Interviewer: This site on a MarR family DNA-binding transcriptional regulator poses a chemical problem: arginines crowd together with glutamates and small nonpolar patches, and a binder must make up for the water it displaces from those charges. Our binder is an antibody Fv.

The target: MTASLNNQQDSCQCPKVGPLPPHTDRHDGRTNVSTSLLYLVKRTELAVRARLEELLKPAGVTALQYTALTVLDRHDGISAAQLARDSFVTAQSMADMVRALESRGLIRREPNPANRRERLILLAAPGRRLLSEYAEPARRLEERMTAGLSAKETDAFREALNEAWRTLS

The starting design: VH: QVQLQQSGTELMRPGASVKISCKAFGYIFIDFDMNWMKQRPGQGLDWIGYINPYTDKTTNNRKFKGKATLTVDRSSSTAYMELSSLTSEDSAVYYCARNLKGSSALAYWGQGTLVTVSA VL: DIVLTQSPTYLAVSLGQRATISCRASESVYDGLDDDLHWYQQKPGQPPKLLIYRASNLASGIPARFSGSGSRTDFTLTINPVETDDVATYYCQQTMQKPYTFGSGTKLEIK

The predicted pose of the binder on its target:
């Protein structure tokens, strides 16, 4: 998740986002308003973020910090630029995040032998312990989010979200 | 409170080997690298290398390739440095040191171990 | 290897005055976030003591009369005012690239 996405959308009406008016299905002067997909995505992201923040409160990390740690768990030893891309944050936000995570000992930075002008970011032992502690709670949160969906519907949901992201990137 | 306690003075003959210990107190041993430095009398400091006690990986200064071997014993929270094939050039005080949380700066130092090599 | 050149080698300063110690690196020690340049104080028979980390951050328990400044290749340790307890040798260290290296030291004395 990126903080800049929220900031760029802070002019939207909550709980509804209406940059595109819904199609009307009557022409006799009445309209049916369906909730736009843009609004639904925003509302869902906010709900997920809120639940994840609550879950992570004892660990003292934000949802974005936790996301960055999960990226490092899959891709140990990457640049800050790559971590920013994979965590969907700006380069400036990632620089601040790296400083915060490093000051907590959750990550470390190592010289990059292939490029002396950059550091590689690696998950440190405390960071691995944090991910291990929260792996099951995070899994249960995902299950809660999709509890009303069948396995097929969950797979379709995953694919639809991936396709939407790819098209807008 | 963080404390590093090194083994005592070593009086050695040329050609011998010596193993210096550094016992750590007051922190989770595997969370920090252990660094080693050499200082000859009246001279500056040379960084020998460090060991990551979580992964057992070492990074050594090439000046000490073949001279210094770094190991750890996690069960006793102790780091070791073995110096092999001793010569008079190895006569020095040796320090272990742990980095500051969130920095590679060396915040905590052992008291030093004097190694003297003489015929 | 990054060579750190300290100047002066010896420094004599009157009590209460300012001492300024320079450290110049043969190449930048900036890692994209911070300058990986640290300062230590060492008294005879003792291990070094961390004073300043990442160029300008005062280490815990170090008096505020110690300060660090500079960036990239040029760094300064300032002691103001100098007190008798400050008689020691001062070292800079870089941890940007391996091998980590130390400056050759500056010995501070009271006039």
């Amino acid at each position: 998740m990126t903080a800049s996405l929220n900031n760029q959308q802070d002019s939207c009406q909550c709980p509804k986002v209406g940059p595109l008016p819904p199609h009307t299905d009557r022409h006799d002067g009445r309209t049916n308003v369906s909730t736009s997909l843009l609004y639904l995505v925003k509302r869902t992201e906010l709900a997920v973020r809120a639940r994840l923040e609550e879950l992570l409160k004892p660990a003292g990390v934000t949802a974005l910090q936790y996301t960055a740690l999960t990226v490092l768990d899959r891709h140990d030893g990457i640049s800050a630029a790559q971590l920013a891309r994979d965590s969907f944050v700006t380069a400036q936000s990632m620089a601040d995040m790296v400083r915060a995570l490093e000051s907590r000992g959750l990550i470390r930075r190592e010289p990059n032998p292939a490029n002396r002008r950059e550091r590689l970011i690696l998950l440190a032992a405390p960071g691995r312990r944090l991910l291990s502690e929260y792996a099951e709670p995070a899994r249960r949160l995902e299950e809660r989010m999709t509890a009303g969906l069948s396995a097929k519907e969950t797979d379709a949901f995953r694919e639809a979200l991936n396709e939407a992201w790819r098209t807008l990137s | 409170q963080v404390q590093l306690q090194q083994s005592g003075t070593e009086l050695m003959r040329p050609g011998a080997s010596v193993k210096i210990s550094c016992k750590a107190f007051g922190y989770i041993f595997i969370d920090f690298d252990m660094n080693w430095m050499k200082q000859r009398p009246g001279q500056g400091l040379d960084w020998i290398g460090y060991i990551n006690p979580y992964t057992d990986k070492t990074t050594n200064n090439r000046k000490f390739k073949g001279k210094a071997t770094l190991t750890v014993d996690r069960s006793s929270s102790t780091a070791y440095m073995e110096l092999s094939s001793l010569t008079s050039e190895d006569s020095a005080v040796y320090y272990c040191a742990r980095n500051l949380k969130g920095s590679s700066a060396l915040a905590y130092w052992g008291q030093g171990t004097l190694v003297t090599v003489s015929a | 290897d990054i060579v750190l050149t300290q100047s002066p080698t010896y420094l004599a300063v009157s009590l209460g005055q300012r001492a300024t110690i320079s450290c110049r690196a043969s190449e930048s020690v900036y890692d994209g976030l911070d300058d990986d340049l640290h300062w230590y104080q060492q008294k005879p028979g003792q291990p070094p003591k961390l004073l300043i980390y990442r160029a300008s951050n005062l280490a815990s328990g170090i008096p505020a009369r110690f300060s660090g400044s500079g960036s990239r290749t040029d760094f300064t340790l300032t002691i103001n005012p100098v007190e008798t307890d400050d008689v020691a040798t001062y070292y800079c260290q870089q941890t940007m690239q391996k091998p980590y290296t130390f400056g050759s030291g500056t010995k501070l004395e009271i006039k």

Designer: Every structure and binding effect we discuss is computed, with nothing measured. Numbering is sequential along each chain. Binder residues carry VH or VL, and unlabelled residues are the target's.

Interviewer: Would VL D31T hurt how this binder sticks to the target?

Designer: Yes, it's predicted to hurt badly. VL Asp31, in CDR-L1, forms a salt bridge with Arg109 and rests against Arg119. With threonine, no reliable bound arrangement emerges, which suggests that a negative charge matters between these arginines. The starting design remains the incumbent, our best so far.

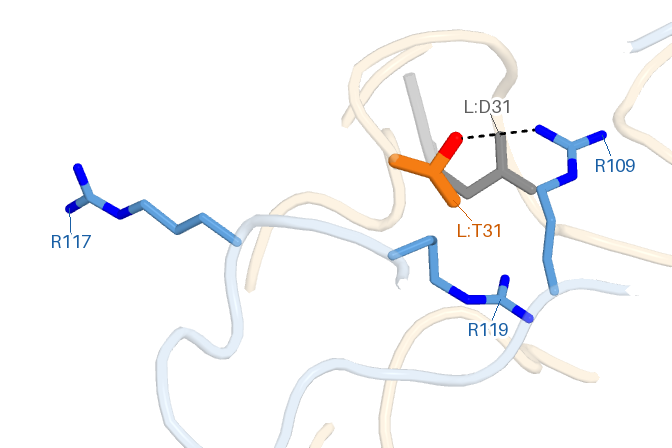
VL D31T near target Arg109, Arg117 and Arg119, with the old side chain gray, the new one orange and target residues blue. In every panel, a dashed line is a polar contact in that particular model; a bond that most other predictions lack is treated as absent in the text.

Interviewer: Classify VH G102N/VL D34S for affinity: enhancing, neutral or detrimental?

Designer: Strongly detrimental, in the prediction, with no trustworthy pose. VH Gly102 in CDR-H3 grazes Glu102 and Ser103, while VL Asp34 pairs with Arg99 and Arg109 despite the nearby Glu102. Serine gives up that charge, but this step cannot apportion blame.

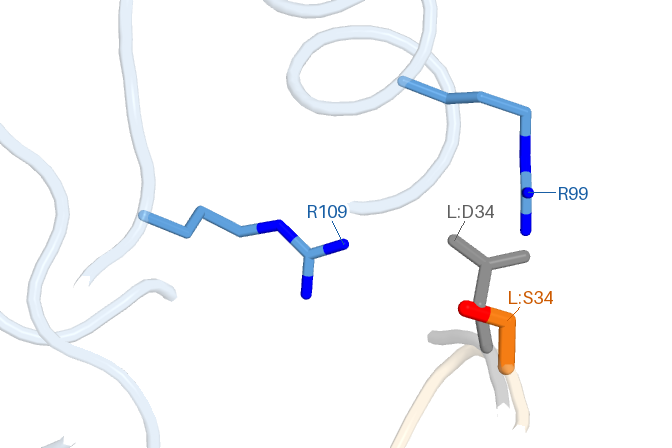
VL D34S laid onto the earlier design's pose, with target Arg99 and Arg109.

Interviewer: Does VH G102N alone push affinity up or down?

Designer: Far down, as modelled, and the placement is again uncertain. Perhaps there is no room beside Glu102 and Ser103, or the loop needs glycine's backbone freedom. Since this mutation suffices for a large loss, the separate cost of VL D34S stays unknown.

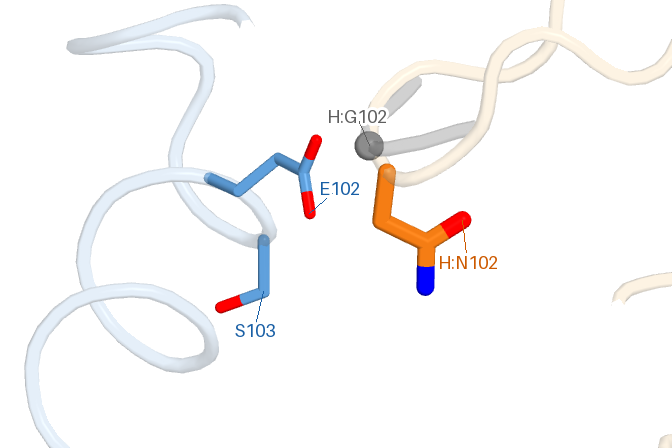
VH G102N beside target Glu102 and Ser103.

Interviewer: Tell me whether VL L33K leaves binding better or worse than the incumbent's.

Designer: Much worse, by prediction. VL Leu33 nestles against Ala95, Val98 and Arg109, with a backbone hydrogen bond to Arg99. Lysine yields no dependable pose, plausibly because it brings positive charge into a nonpolar patch bordered by arginines.

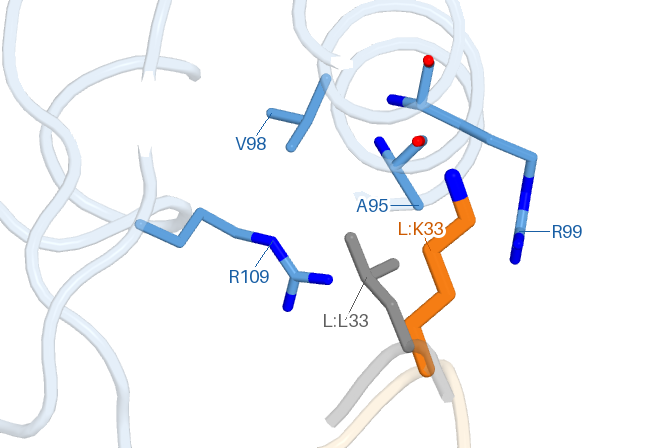
VL L33K laid onto the earlier design's pose, with target Ala95, Val98, Arg99 and Arg109.

Interviewer: Would VL L33F hurt?

Designer: Yes, it's expected to, though less severely. Phenylalanine keeps the nonpolar character that suits Ala95 and Val98, yet its contacts cannot be assigned reliably. I infer that shape matters too, with branched leucine fitting better than a flat ring.

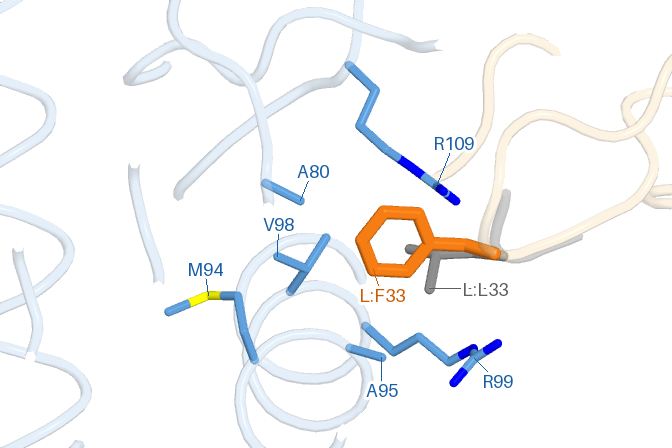
VL L33F among target Ala80, Met94, Ala95, Val98, Arg99 and Arg109.

Interviewer: How would you classify VH K101H/VL L33W?

Designer: Detrimental, by a large computed margin. VH Lys101 lies against Arg104 and Gly105 in the incumbent, whereas the variant has no convincing placement. Tryptophan may overcrowd the patch that VL Leu33 occupies, but histidine could also contribute.

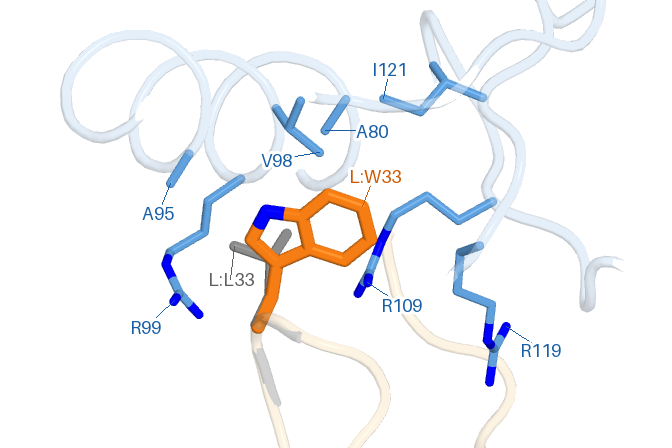
VL L33W laid onto the earlier design's pose, with target residues including Ala95, Val98, Arg99 and Arg109.

Interviewer: I'd welcome your opinion on VH I30T: affinity up or down?

Designer: Sharply down, the prediction says. VH Ile30 in CDR-H1 only brushes Ala125 and Arg129, yet the smaller, more polar threonine leaves the pose unresolved. Such light contacts don't explain the loss.

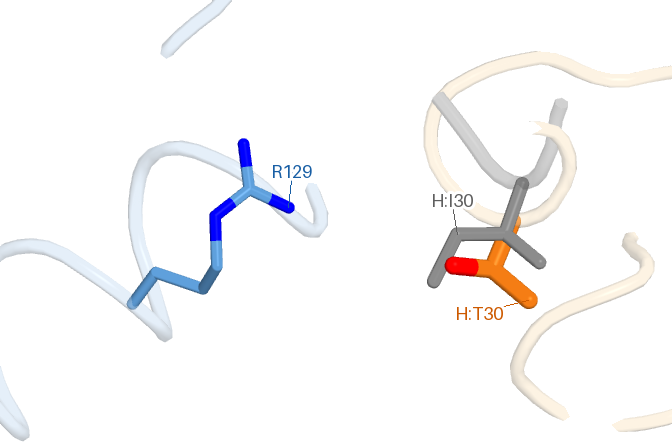
VH I30T near target Arg129.

Interviewer: Does VH Y50P leave binding better or worse?

Designer: Better, as predicted, so this becomes the incumbent. VH Tyr50 in CDR-H2 hydrogen-bonds to Glu110, while proline makes no lasting target contact. Elsewhere, VL Leu33 gains packing against Arg99. Proline might adjust the backbone, but the contacts offer no clear explanation.

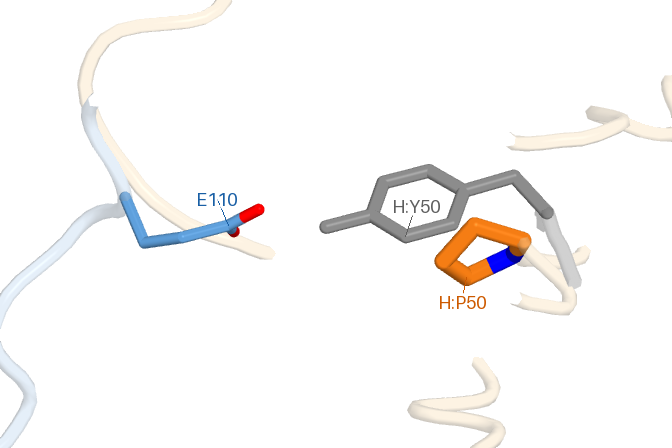
VH Y50P near target Glu110.

Interviewer: Would VH S104E/VL T95D hurt that design?

Designer: No, it's predicted to help, and both mutations carry forward. VH Ser104 in CDR-H3 hardly reaches Arg119, whereas glutamate forms a salt bridge with Arg108. In CDR-L3, VL Asp95 keeps threonine's backbone hydrogen bond to Arg119 and adds a salt bridge there. VL Met96 also settles against Arg117, while VL Lys98 loses its bridge to Glu110. Pairing more arginines with acids probably helps, though neither mutation can take the credit alone.

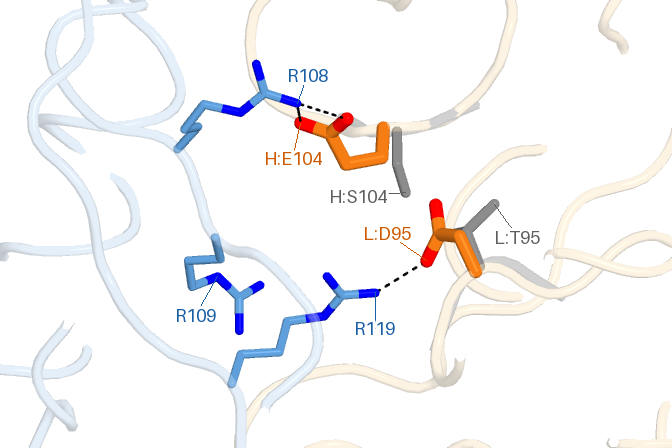
VH S104E/VL T95D with target Arg108, Arg109 and Arg119.

Interviewer: Is VL K98W enhancing, neutral or detrimental?

Designer: Enhancing, in the model, and it joins the incumbent. VL Lys98 by now just leans on Pro111, while tryptophan spreads across Glu110, Pro111 and Pro113. Aromatic faces pack well against proline rings, which may explain the gain. VH Lys57 also picks up a salt bridge to Glu110, and VH Asp33 no longer sits close to that like charge.

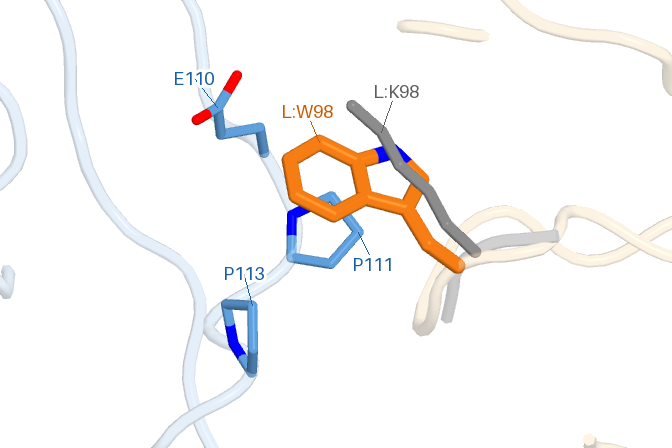
VL K98W with target Glu110, Pro111 and Pro113.

Interviewer: Which way does VL D36N push affinity?

Designer: Neither direction, it seems from the prediction, so the incumbent stays. VL Asp36 has packing and a salt bridge with Arg119, and asparagine substitutes a hydrogen bond. VL Asp31 gains contact with Glu118 and VL Met96 with Arg119, while VL Arg54 comes near Arg119's like charge. These changes may roughly cancel.

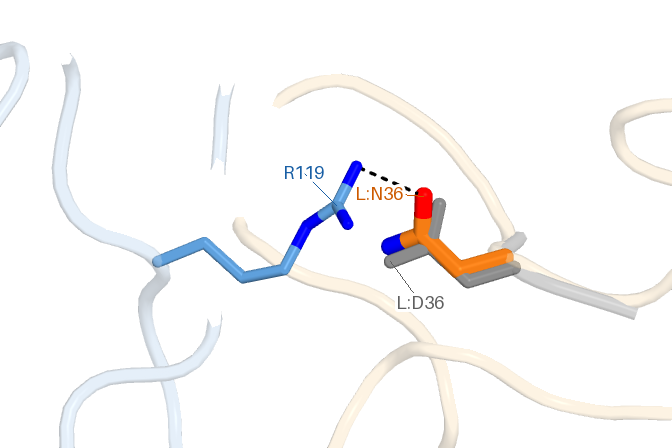
VL D36N beside target Arg119.

Interviewer: Tell me whether binding is better or worse with VL Y30M.

Designer: Neither; modelled binding looks about equal, and the mutation isn't kept. VL Tyr30 skims Arg117, and methionine finds no consistent partner. VH Ile30 gains packing with Ala125 as VL Asp36 loses packing with Arg119. The mutated side chain appears peripheral.

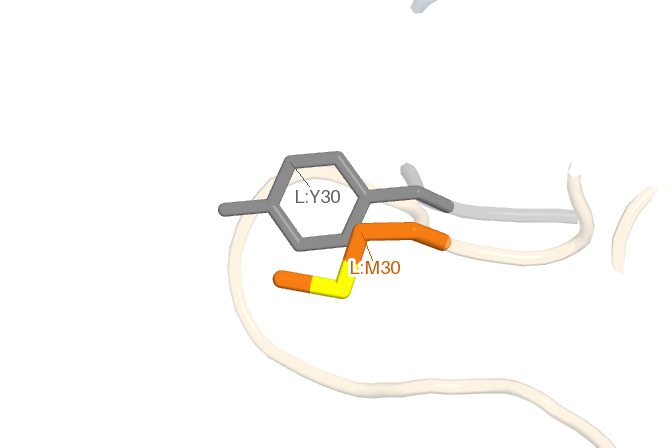
VL Y30M, with no target residue close enough to draw.

Interviewer: Would VH K101I/VL D36N hurt?

Designer: No, no real effect is expected, and the incumbent stands. Isoleucine trades lysine's packing against Arg104 and Gly105 for glancing contacts, while VH Gly102 gains a hydrogen bond with Glu102, backbone to backbone. VL Asn36 again hydrogen-bonds to Arg119, with VL Met96 and VL Arg54 approaching as before. The new backbone bond may offset the looser packing.

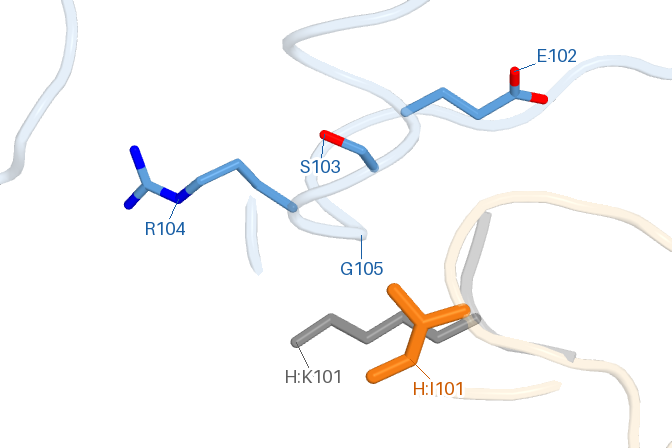
VH K101I with target Glu102, Ser103, Arg104 and Gly105.

Interviewer: Classify the effect of VH I28T.

Designer: Neutral, as computed, so it isn't adopted. VH Ile28 scarcely meets Arg129, and threonine holds no stable contact. VL Gln97 loses its hydrogen bond to Arg116, apparently at little cost.

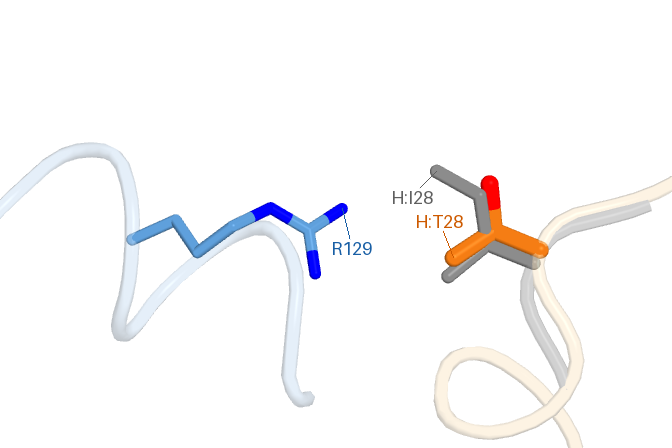
VH I28T near target Arg129.

Interviewer: And does the reversion VH P50Y move affinity up or down?

Designer: Neither, by prediction, so proline stays. Tyrosine regains its hydrogen bond to Glu110, but the salt bridges from VH Lys57 to Glu110 and VH Glu104 to Arg108 disappear. Proline's earlier advantage seems to depend on the surrounding sequence.

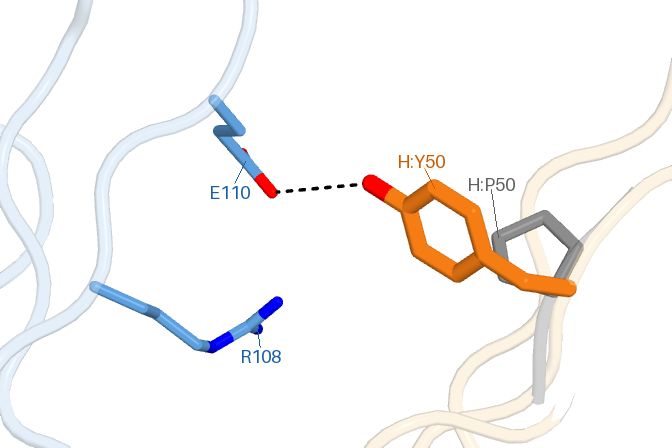
VH P50Y with target Arg108 and Glu110.

Interviewer: Which design comes out best overall?

Designer: The one carrying VH Y50P/S104E and VL T95D/K98W. It is predicted to bind far better than the start, with a confidently modelled interface.

Its sequence: VH: QVQLQQSGTELMRPGASVKISCKAFGYIFIDFDMNWMKQRPGQGLDWIGPINPYTDKTTNNRKFKGKATLTVDRSSSTAYMELSSLTSEDSAVYYCARNLKGSEALAYWGQGTLVTVSA VL: DIVLTQSPTYLAVSLGQRATISCRASESVYDGLDDDLHWYQQKPGQPPKLLIYRASNLASGIPARFSGSGSRTDFTLTINPVETDDVATYYCQQDMQWPYTFGSGTKLEIK

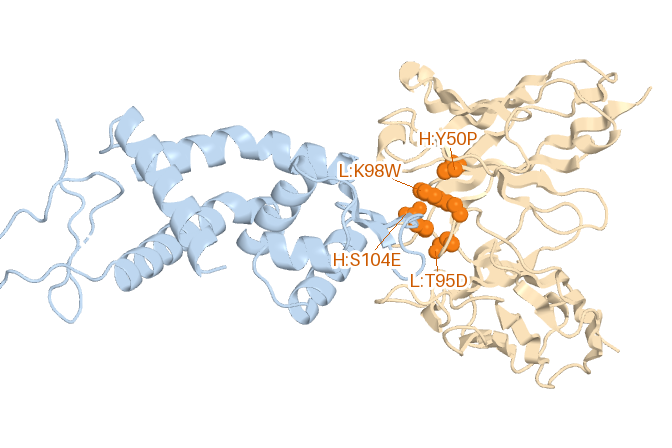
The final complex, with the target pale blue, the binder pale orange and side chains that differ from the start as orange spheres.

Interviewer: So what does this target want from a binder?

Designer: The predictions favor acids facing its arginines: VL Asp31 and VL Asp34 around Arg109, VL Asp95 at Arg119, and VH Asp33 and VH Glu104 at Arg108. VH Asp31 and VL Glu27 pair with Arg129 and Arg116, though neither is tested. Among the charges, they favor fitted nonpolar surfaces, with VL Leu33 against Ala95 and Val98, and VL Trp98 across the prolines.

They tolerate asparagine in place of VL Asp36, the changes tried at VL Tyr30 and VH Ile28, and, in the final sequence, tyrosine for VH Pro50. They argue against giving up VL Asp31's charge, putting a cation or a bulky ring in place of VL Leu33, enlarging VH Gly102 or swapping VH Ile30 for threonine, however lightly those last two touch the target.